Q: The target is an SCP domain-containing protein from the Bacteroidota/Chlorobiota group: MLAEILVALLVTVFSIQEGSHAPIVRHRPDSLEANVVAVVNSVRSDPASFIPAVDRYERHVRSFTKDPTALRRAVLEVRTVLKKLKPLPPLIISDALQAAADLHALDIETYGTMGHIGHDGSDPSTRIAKFGRFTSYGENVTYGHMTAELIVASFLVDEGTPDRGHRKSLLAPNYTAIGVGIGSHVTYSRACVIVVGEP

The starting binder is a nanobody, numbered sequentially along its chain: EVQLVESGGGLVQPGGSLRLSCAASGFPIRDYKMAWFRQAPGKEREFVAESIVGVPIRYGASVVGRFTMSRDDSKNTVYLQMNSLRAEDTAVYYCAAFRYLGPGRYRGYWGQGTLVTVSS

Predicted structure:
Amino acid sequence: MLAEILVALLVTVFSIQEGSHAPIVRHRPDSLEANVVAVVNSVRSDPASFIPAVDRYERHVRSFTKDPTALRRAVLEVRTVLKKLKPLPPLIISDALQAAADLHALDIETYGTMGHIGHDGSDPSTRIAKFGRFTSYGENVTYGHMTAELIVASFLVDEGTPDRGHRKSLLAPNYTAIGVGIGSHVTYSRACVIVVGEP
Amino acid sequence: EVQLVESGGGLVQPGGSLRLSCAASGFPIRDYKMAWFRQAPGKEREFVAESIVGVPIRYGASVVGRFTMSRDDSKNTVYLQMNSLRAEDTAVYYCAAFRYLGPGRYRGYWGQGTLVTVSS
């Protein structure tokens, strides 16, 4: 499942504009954004413990997947990956990646479009560059999942993406930073944008 | 070693023109999205232009019609021709290169920047 990006409109993304312990909006406790970060880091610290969530994800999507064979193959593959993966360092919320994720989530909410390309033609490299300099990074976008567990499982299973790019981004051992943006979507109710990278 | 080195910045009067260059070493630019960004003091970095081989060049709204980006893959260099310069074009101009690794995934490199001052 390849997430797609759409659209630009930047108006009110930053109620907090400082890059340290200042009042940059950190996610409220138990917000979906905070829970997504927590689930990603739970997977990174103890990958095998997430296997039951992968199985729940398969059961959840099985009745509406267009390709049950691809789903089953990806689930079996990611179970093996998670069993063998050694613990990874946690990802820390980055003001720059958070701003980039929020910008694209707002763009999706405003224009209702799909994927990584914003309304103004921007892609993740353009959006991240506005707020910081990163040497390597990835953006994951998914739609329609209502819980942090389902969001993260959808990226890890990654059944619609042959190169498993979403899985690779969340499990990259060299990444240190994360941002998570949530927006409504006219067709799918919810979009989640995860941006991860290293400076 | 990967490097991007910008040159051609300087002081120019409003209405004037300036041509920036960005010489790349350590990688072939034909495999990268090449881009120009700028940052004025106290402002967010602003997208100026980007070039992908085989794709029409995309420009930022504030510079479209006045700036022209080009690339010379044989010299491993990109250029920014800036015409009809205005005071608000005063900024440090940065060259960037982004390697596409797949949907949503990139590796990026940045130059150190060159200062353009538009002043009477």

A: All structures and outcomes here are computed predictions, with no experiment to confirm them.

Q: What does Gly108Gln, in the binder's CDR3, do?

A: Computed binding stays about level, so the starting design remains the parent, the design that swaps are made on. Glutamine keeps glycine's backbone hydrogen bond to target Thr135, rests against target Phe134 and Tyr137, and hydrogen-bonds to both. Elsewhere, target Thr126 gains a hydrogen bond from binder Glu50 but loses touch with binder Phe37. Extra contacts need not add up to a gain.

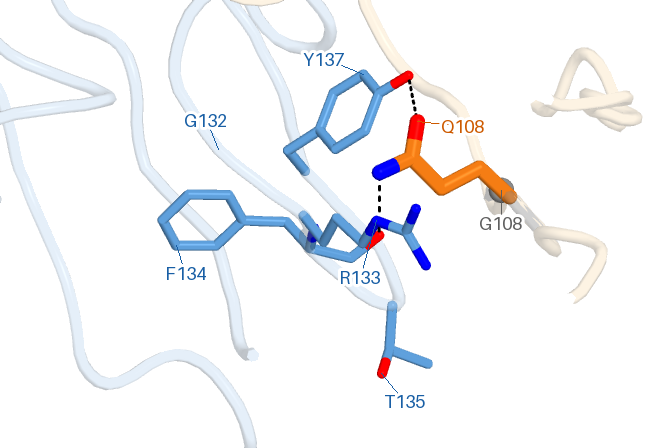
Gly108Gln beside target Phe134, Thr135 and Tyr137, with the old side chain gray, the new one orange and target residues blue. Only one of the repeated predictions is pictured each time, with dashes for its possible hydrogen bonds; the text follows the consensus of the predictions, so the two can differ.

Q: How about Phe98Asp with Tyr106Trp, both in CDR3?

A: That is a large predicted loss. In the parent, Phe98 lies against target Ser125, while Tyr106 nestles among target Asp123, Pro124, Ser125 and Tyr137, hydrogen-bonding to Asp123 and pairing backbones with Tyr137. The variant cannot be placed reliably on the target. Tryptophan may be too bulky, or the new aspartate may repel target Asp123, but their effects cannot be separated.

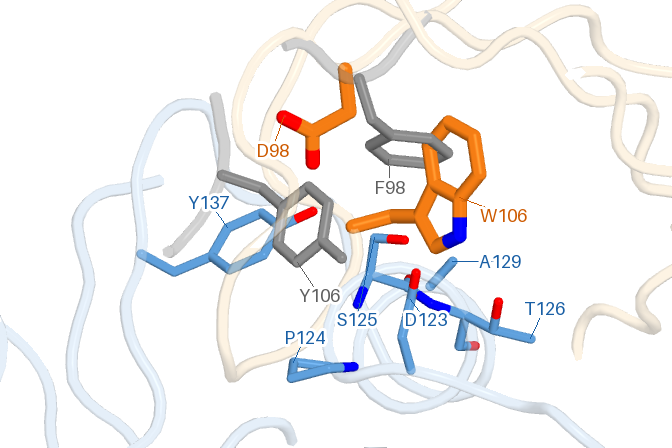
Phe98Asp and Tyr106Trp laid onto the parent's pose, near target Asp123, Pro124, Ser125 and Tyr137.

Q: And Arg58Asn in CDR2 with Pro103Trp in CDR3?

A: This variant scores below the parent. Proline only grazes the target, whereas tryptophan lies along target Thr161, Pro162 and Asp163 and hydrogen-bonds to the last. However, the shorter Asn58 gives up arginine's hydrogen bond to the backbone of target Asp120 and its contact with Gly121. Binder Tyr106 also loses its bond to target Asp123. These losses may outweigh the new patch.

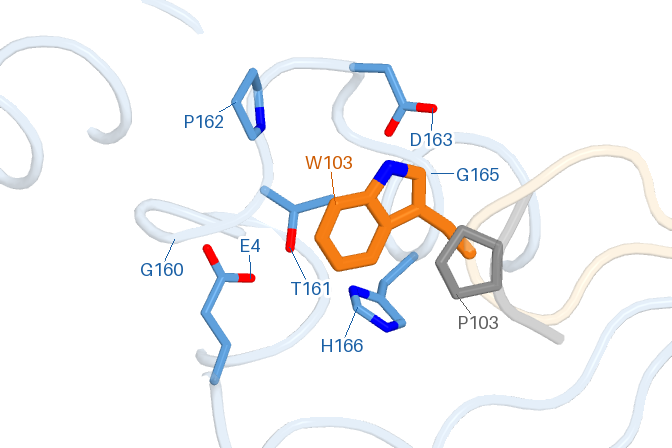
Pro103Trp with target Thr161, Pro162 and Asp163.

Q: What happens with Arg30Ile in CDR1 and Gly104Tyr in CDR3?

A: Computed binding goes down sharply. Position 30 makes no lasting target contact either way. Tyr104 keeps glycine's backbone hydrogen bond to target Glu139 and reaches target His116, but neighboring binder Arg105 loses its salt bridge to target Asp163. Glycine's flexibility may help the loop position that arginine, though the swap at 30 could also matter.

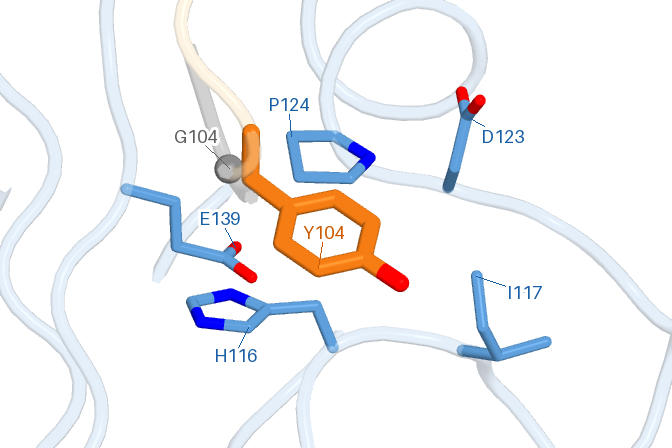
Gly104Tyr near target His116 and Glu139.

Q: What about Lys33Arg in CDR1 together with Arg105Leu in CDR3?

A: The result is a far poorer predicted binder, with no dependable placement. Both original residues form salt bridges, Lys33 to target Asp123 and Arg105 to target Asp163, and Lys33 also hydrogen-bonds to target Ser125. Leucine cannot pair with an acid, and arginine at 33 keeps the charge but alters its reach and shape. Either could contribute.

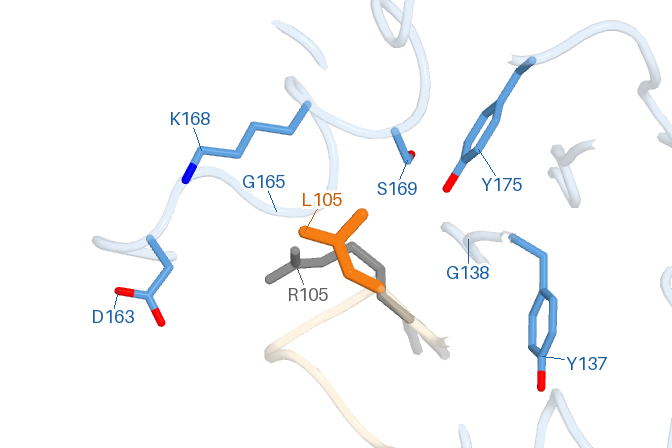
Arg105Leu with target Asp163, Gly165 and Lys168.

Q: How does Tyr106Lys fare on its own?

A: It scores far below the parent, and its position on the target is uncertain. Lysine could in principle pair with target Asp123, but a thin, flexible chain probably cannot replace the ring's broad contact with target Pro124, Ser125 and Tyr137.

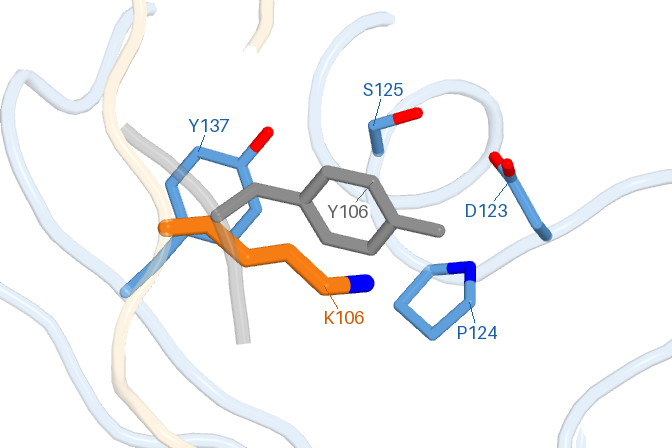
Tyr106Lys among target Asp123, Pro124, Ser125 and Tyr137.

Q: What does Arg99Glu in CDR3 do?

A: It gives a predicted gain and becomes the new parent. Neither arginine nor glutamate holds a contact with the target here, but binder Lys33 and Glu50 each gain a hydrogen bond to target Thr126. The effect looks indirect, perhaps arising from loop shape or overall charge.

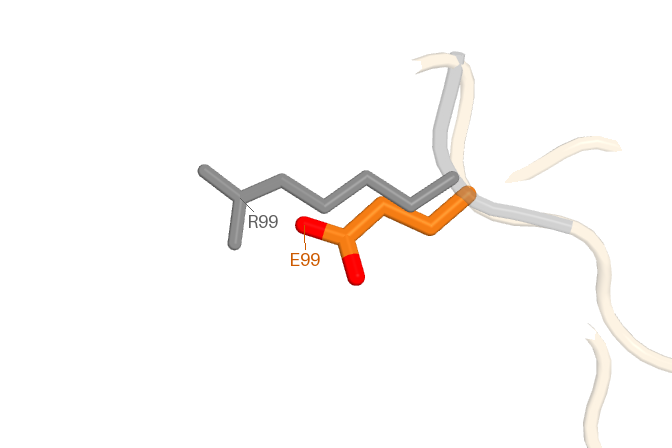
Arg99Glu, with no target residue close enough to draw.

Q: And Tyr106Leu on that parent?

A: Computed binding falls steeply, and no clear binding arrangement emerges. Leucine is hydrophobic but has neither tyrosine's flat ring nor a hydroxyl to offer target Asp123, which suggests that greasiness alone does not satisfy this site.

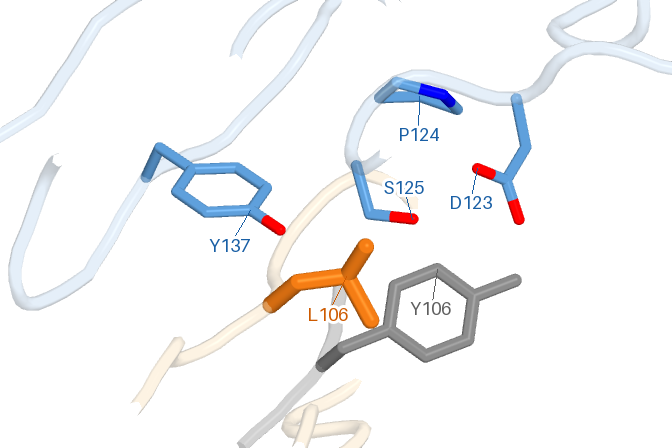
Tyr106Leu beside target Asp123, Pro124, Ser125 and Tyr137.

Q: What if Gly104Tyr is combined with Arg105Asn?

A: The pair brings a large predicted loss. In the parent, Gly104 pairs backbones with target Glu139 and Arg105 bridges to target Asp163; the variant's placement is too uncertain to read contacts from. Asparagine is short and neutral, so it cannot keep the salt bridge. Both variants carrying Tyr104 fare badly, but neither isolates it.

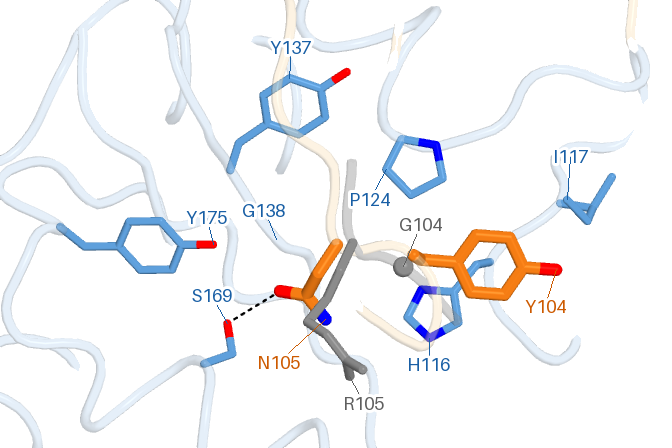
Gly104Tyr and Arg105Asn near target His116, Tyr137 and Gly138.

Q: How does Gly108Ser compare?

A: It scores above the parent and is carried forward. Serine preserves the backbone bond to target Thr135, and adds a hydrogen bond and close contact with target Tyr137. Binder Arg105 now also touches target Gly165, though it comes near the like-charged target Lys168. A small polar side chain seems to suit this strand edge. Glutamine reaches Tyr137 too, without a gain on the earlier parent, so that bond is not the whole explanation.

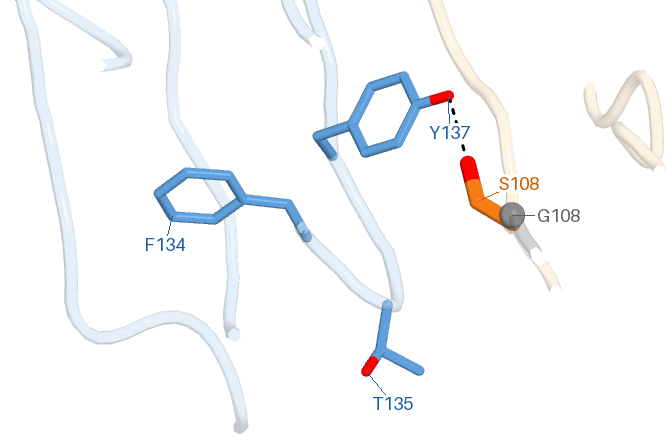
Gly108Ser with target Phe134, Thr135 and Tyr137.

Q: What comes of Tyr106His with its CDR3 neighbor Arg107Asn?

A: Computed binding goes down by a wide margin. Histidine retains the backbone bond and contact with target Tyr137 but loses target Asp123, Pro124 and Ser125. Asn107 hydrogen-bonds to target Ser136, which arginine only brushes, and binder Ser108 trades its bond to target Tyr137 for one to the Phe134 backbone. The smaller ring plausibly fails to span the site, although Asn107 may share responsibility.

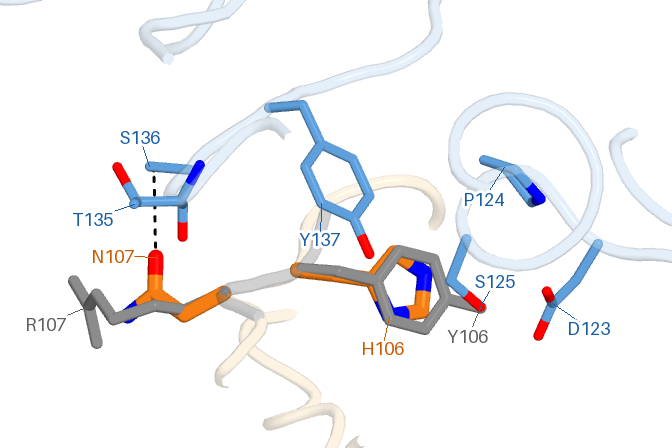
Tyr106His and Arg107Asn with target Asp123, Ser125, Ser136 and Tyr137.

Q: And Tyr32Pro in CDR1 with Phe98Met in CDR3?

A: This is a better predicted binder, and both swaps join the parent. Position 32 has no stable target contact before or after, and methionine lies against target Ser125 as phenylalanine does. Binder Arg105 is no longer close to target Lys168, which may ease repulsion. The contacts otherwise explain little, and neither swap can be credited alone.

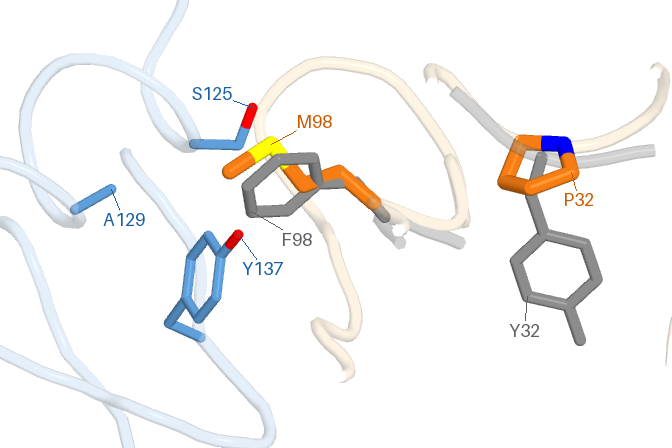
Tyr32Pro and Phe98Met, with target Ser125, Ala129 and Tyr137.

Q: What do Arg105Ser and Ser108Met do together?

A: They score far below the parent. Ser105 loses the salt bridge to target Asp163 and the contact with Gly165. Met108 keeps the backbone bond to target Thr135 and spreads over target Ser125, Ala129 and Tyr137, but gives up serine's hydrogen bond to Tyr137. Binder Tyr106 also stops packing against target Asp123. The added nonpolar contact apparently cannot compensate.

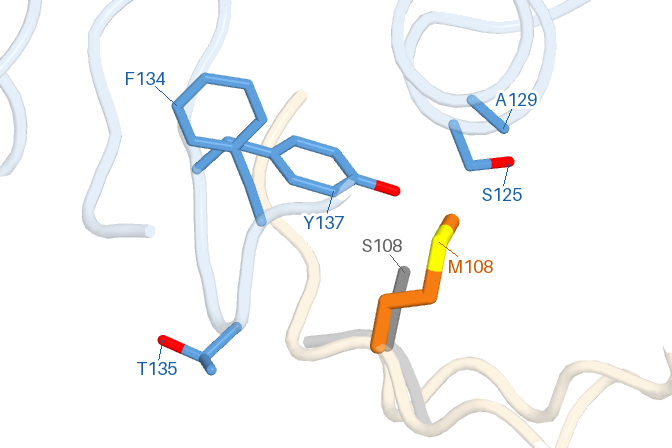
Ser108Met among target Ser125, Ala129, Thr135 and Tyr137.

Q: What is the effect of Tyr106Arg?

A: It makes a far poorer predicted binder, with no trustworthy position on the target. Arginine is long and has a flat, charged tip that might pair with target Asp123, yet like lysine it seems unable to reproduce the fit of tyrosine's ring against target Pro124, Ser125 and Tyr137.

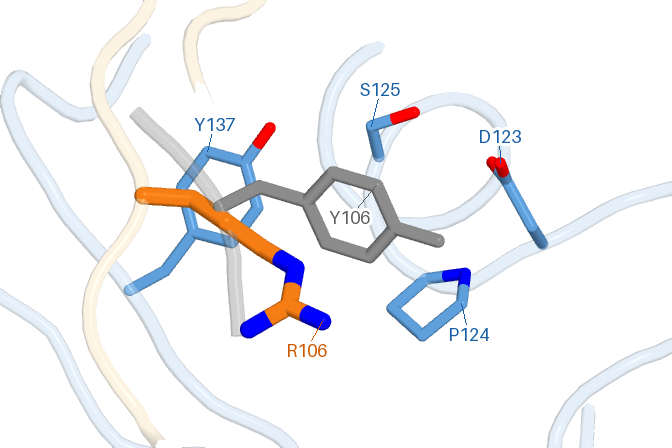
Tyr106Arg near target Asp123, Pro124, Ser125 and Tyr137.

Q: And Arg105Ser by itself?

A: It is a predicted loss. Serine merely skims target Tyr137 and Gly138, so the missing contacts with target Asp163 and Gly165 are the likely cost. Since the variant that adds Ser108Met shares this parent and falls further, Met108 appears to do additional harm, at least alongside Ser105.

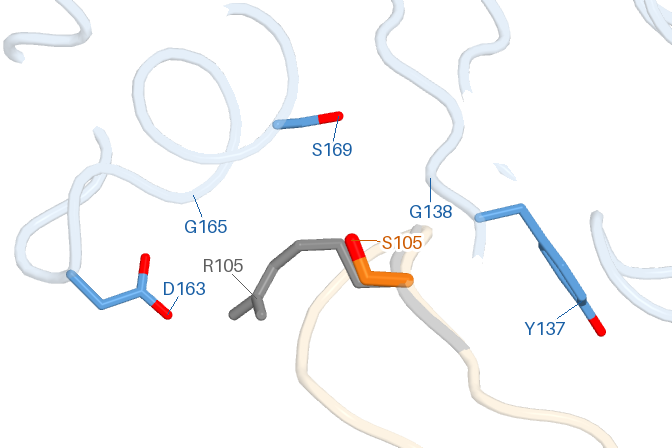
Arg105Ser with target Tyr137, Gly138, Asp163 and Gly165.

Q: Which design comes out best overall?

A: The last parent, carrying Tyr32Pro, Phe98Met, Arg99Glu and Gly108Ser, scores far above the start and has a confidently predicted interface. Its sequence is: EVQLVESGGGLVQPGGSLRLSCAASGFPIRDPKMAWFRQAPGKEREFVAESIVGVPIRYGASVVGRFTMSRDDSKNTVYLQMNSLRAEDTAVYYCAAMEYLGPGRYRSYWGQGTLVTVSS

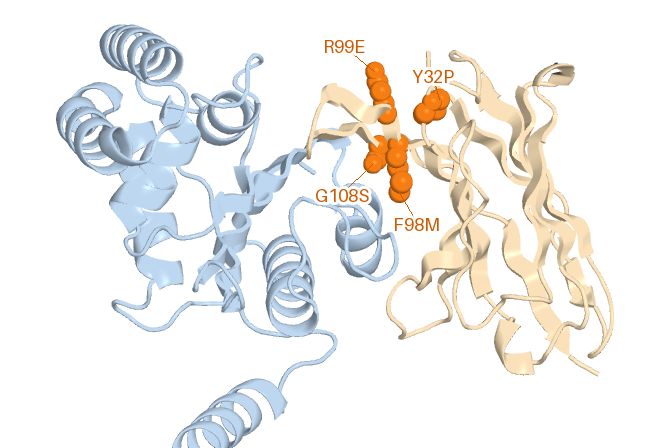
The whole final complex, with the target pale blue, the binder pale orange and the side chains that differ from the start as orange spheres.

Q: What does this target want from a binder?

A: The predictions favor a CDR3 that runs along the target's strand, with binder positions 104, 106 and 108 pairing backbones with target Glu139, Tyr137 and Thr135. They favor tyrosine at 106, whose ring spans the site and whose hydroxyl can reach target Asp123; arginine at 105 for the salt bridge to target Asp163; and a small polar serine at 108.

Around that core, the modelled interface has binder Lys33 bridging to target Asp123, binder Glu50 bonding to target Thr126, and binder Arg58 reaching the backbone of target Asp120. Binder Met98 and the framework aromatics Phe37, Phe47, Tyr94 and Trp110 cover target Ser125, Thr126, Ala129 and Arg133, while binder Glu44 and Arg45 meet the end of the target's helix. Positions without direct contact can matter too, as glutamate at 99 shows.

The predictions argue against replacing binder Tyr106 or removing the charge at 105. Tyrosine at 104, methionine at 108, aspartate at 98 and asparagine at 58 also look risky, although each appears only alongside another swap.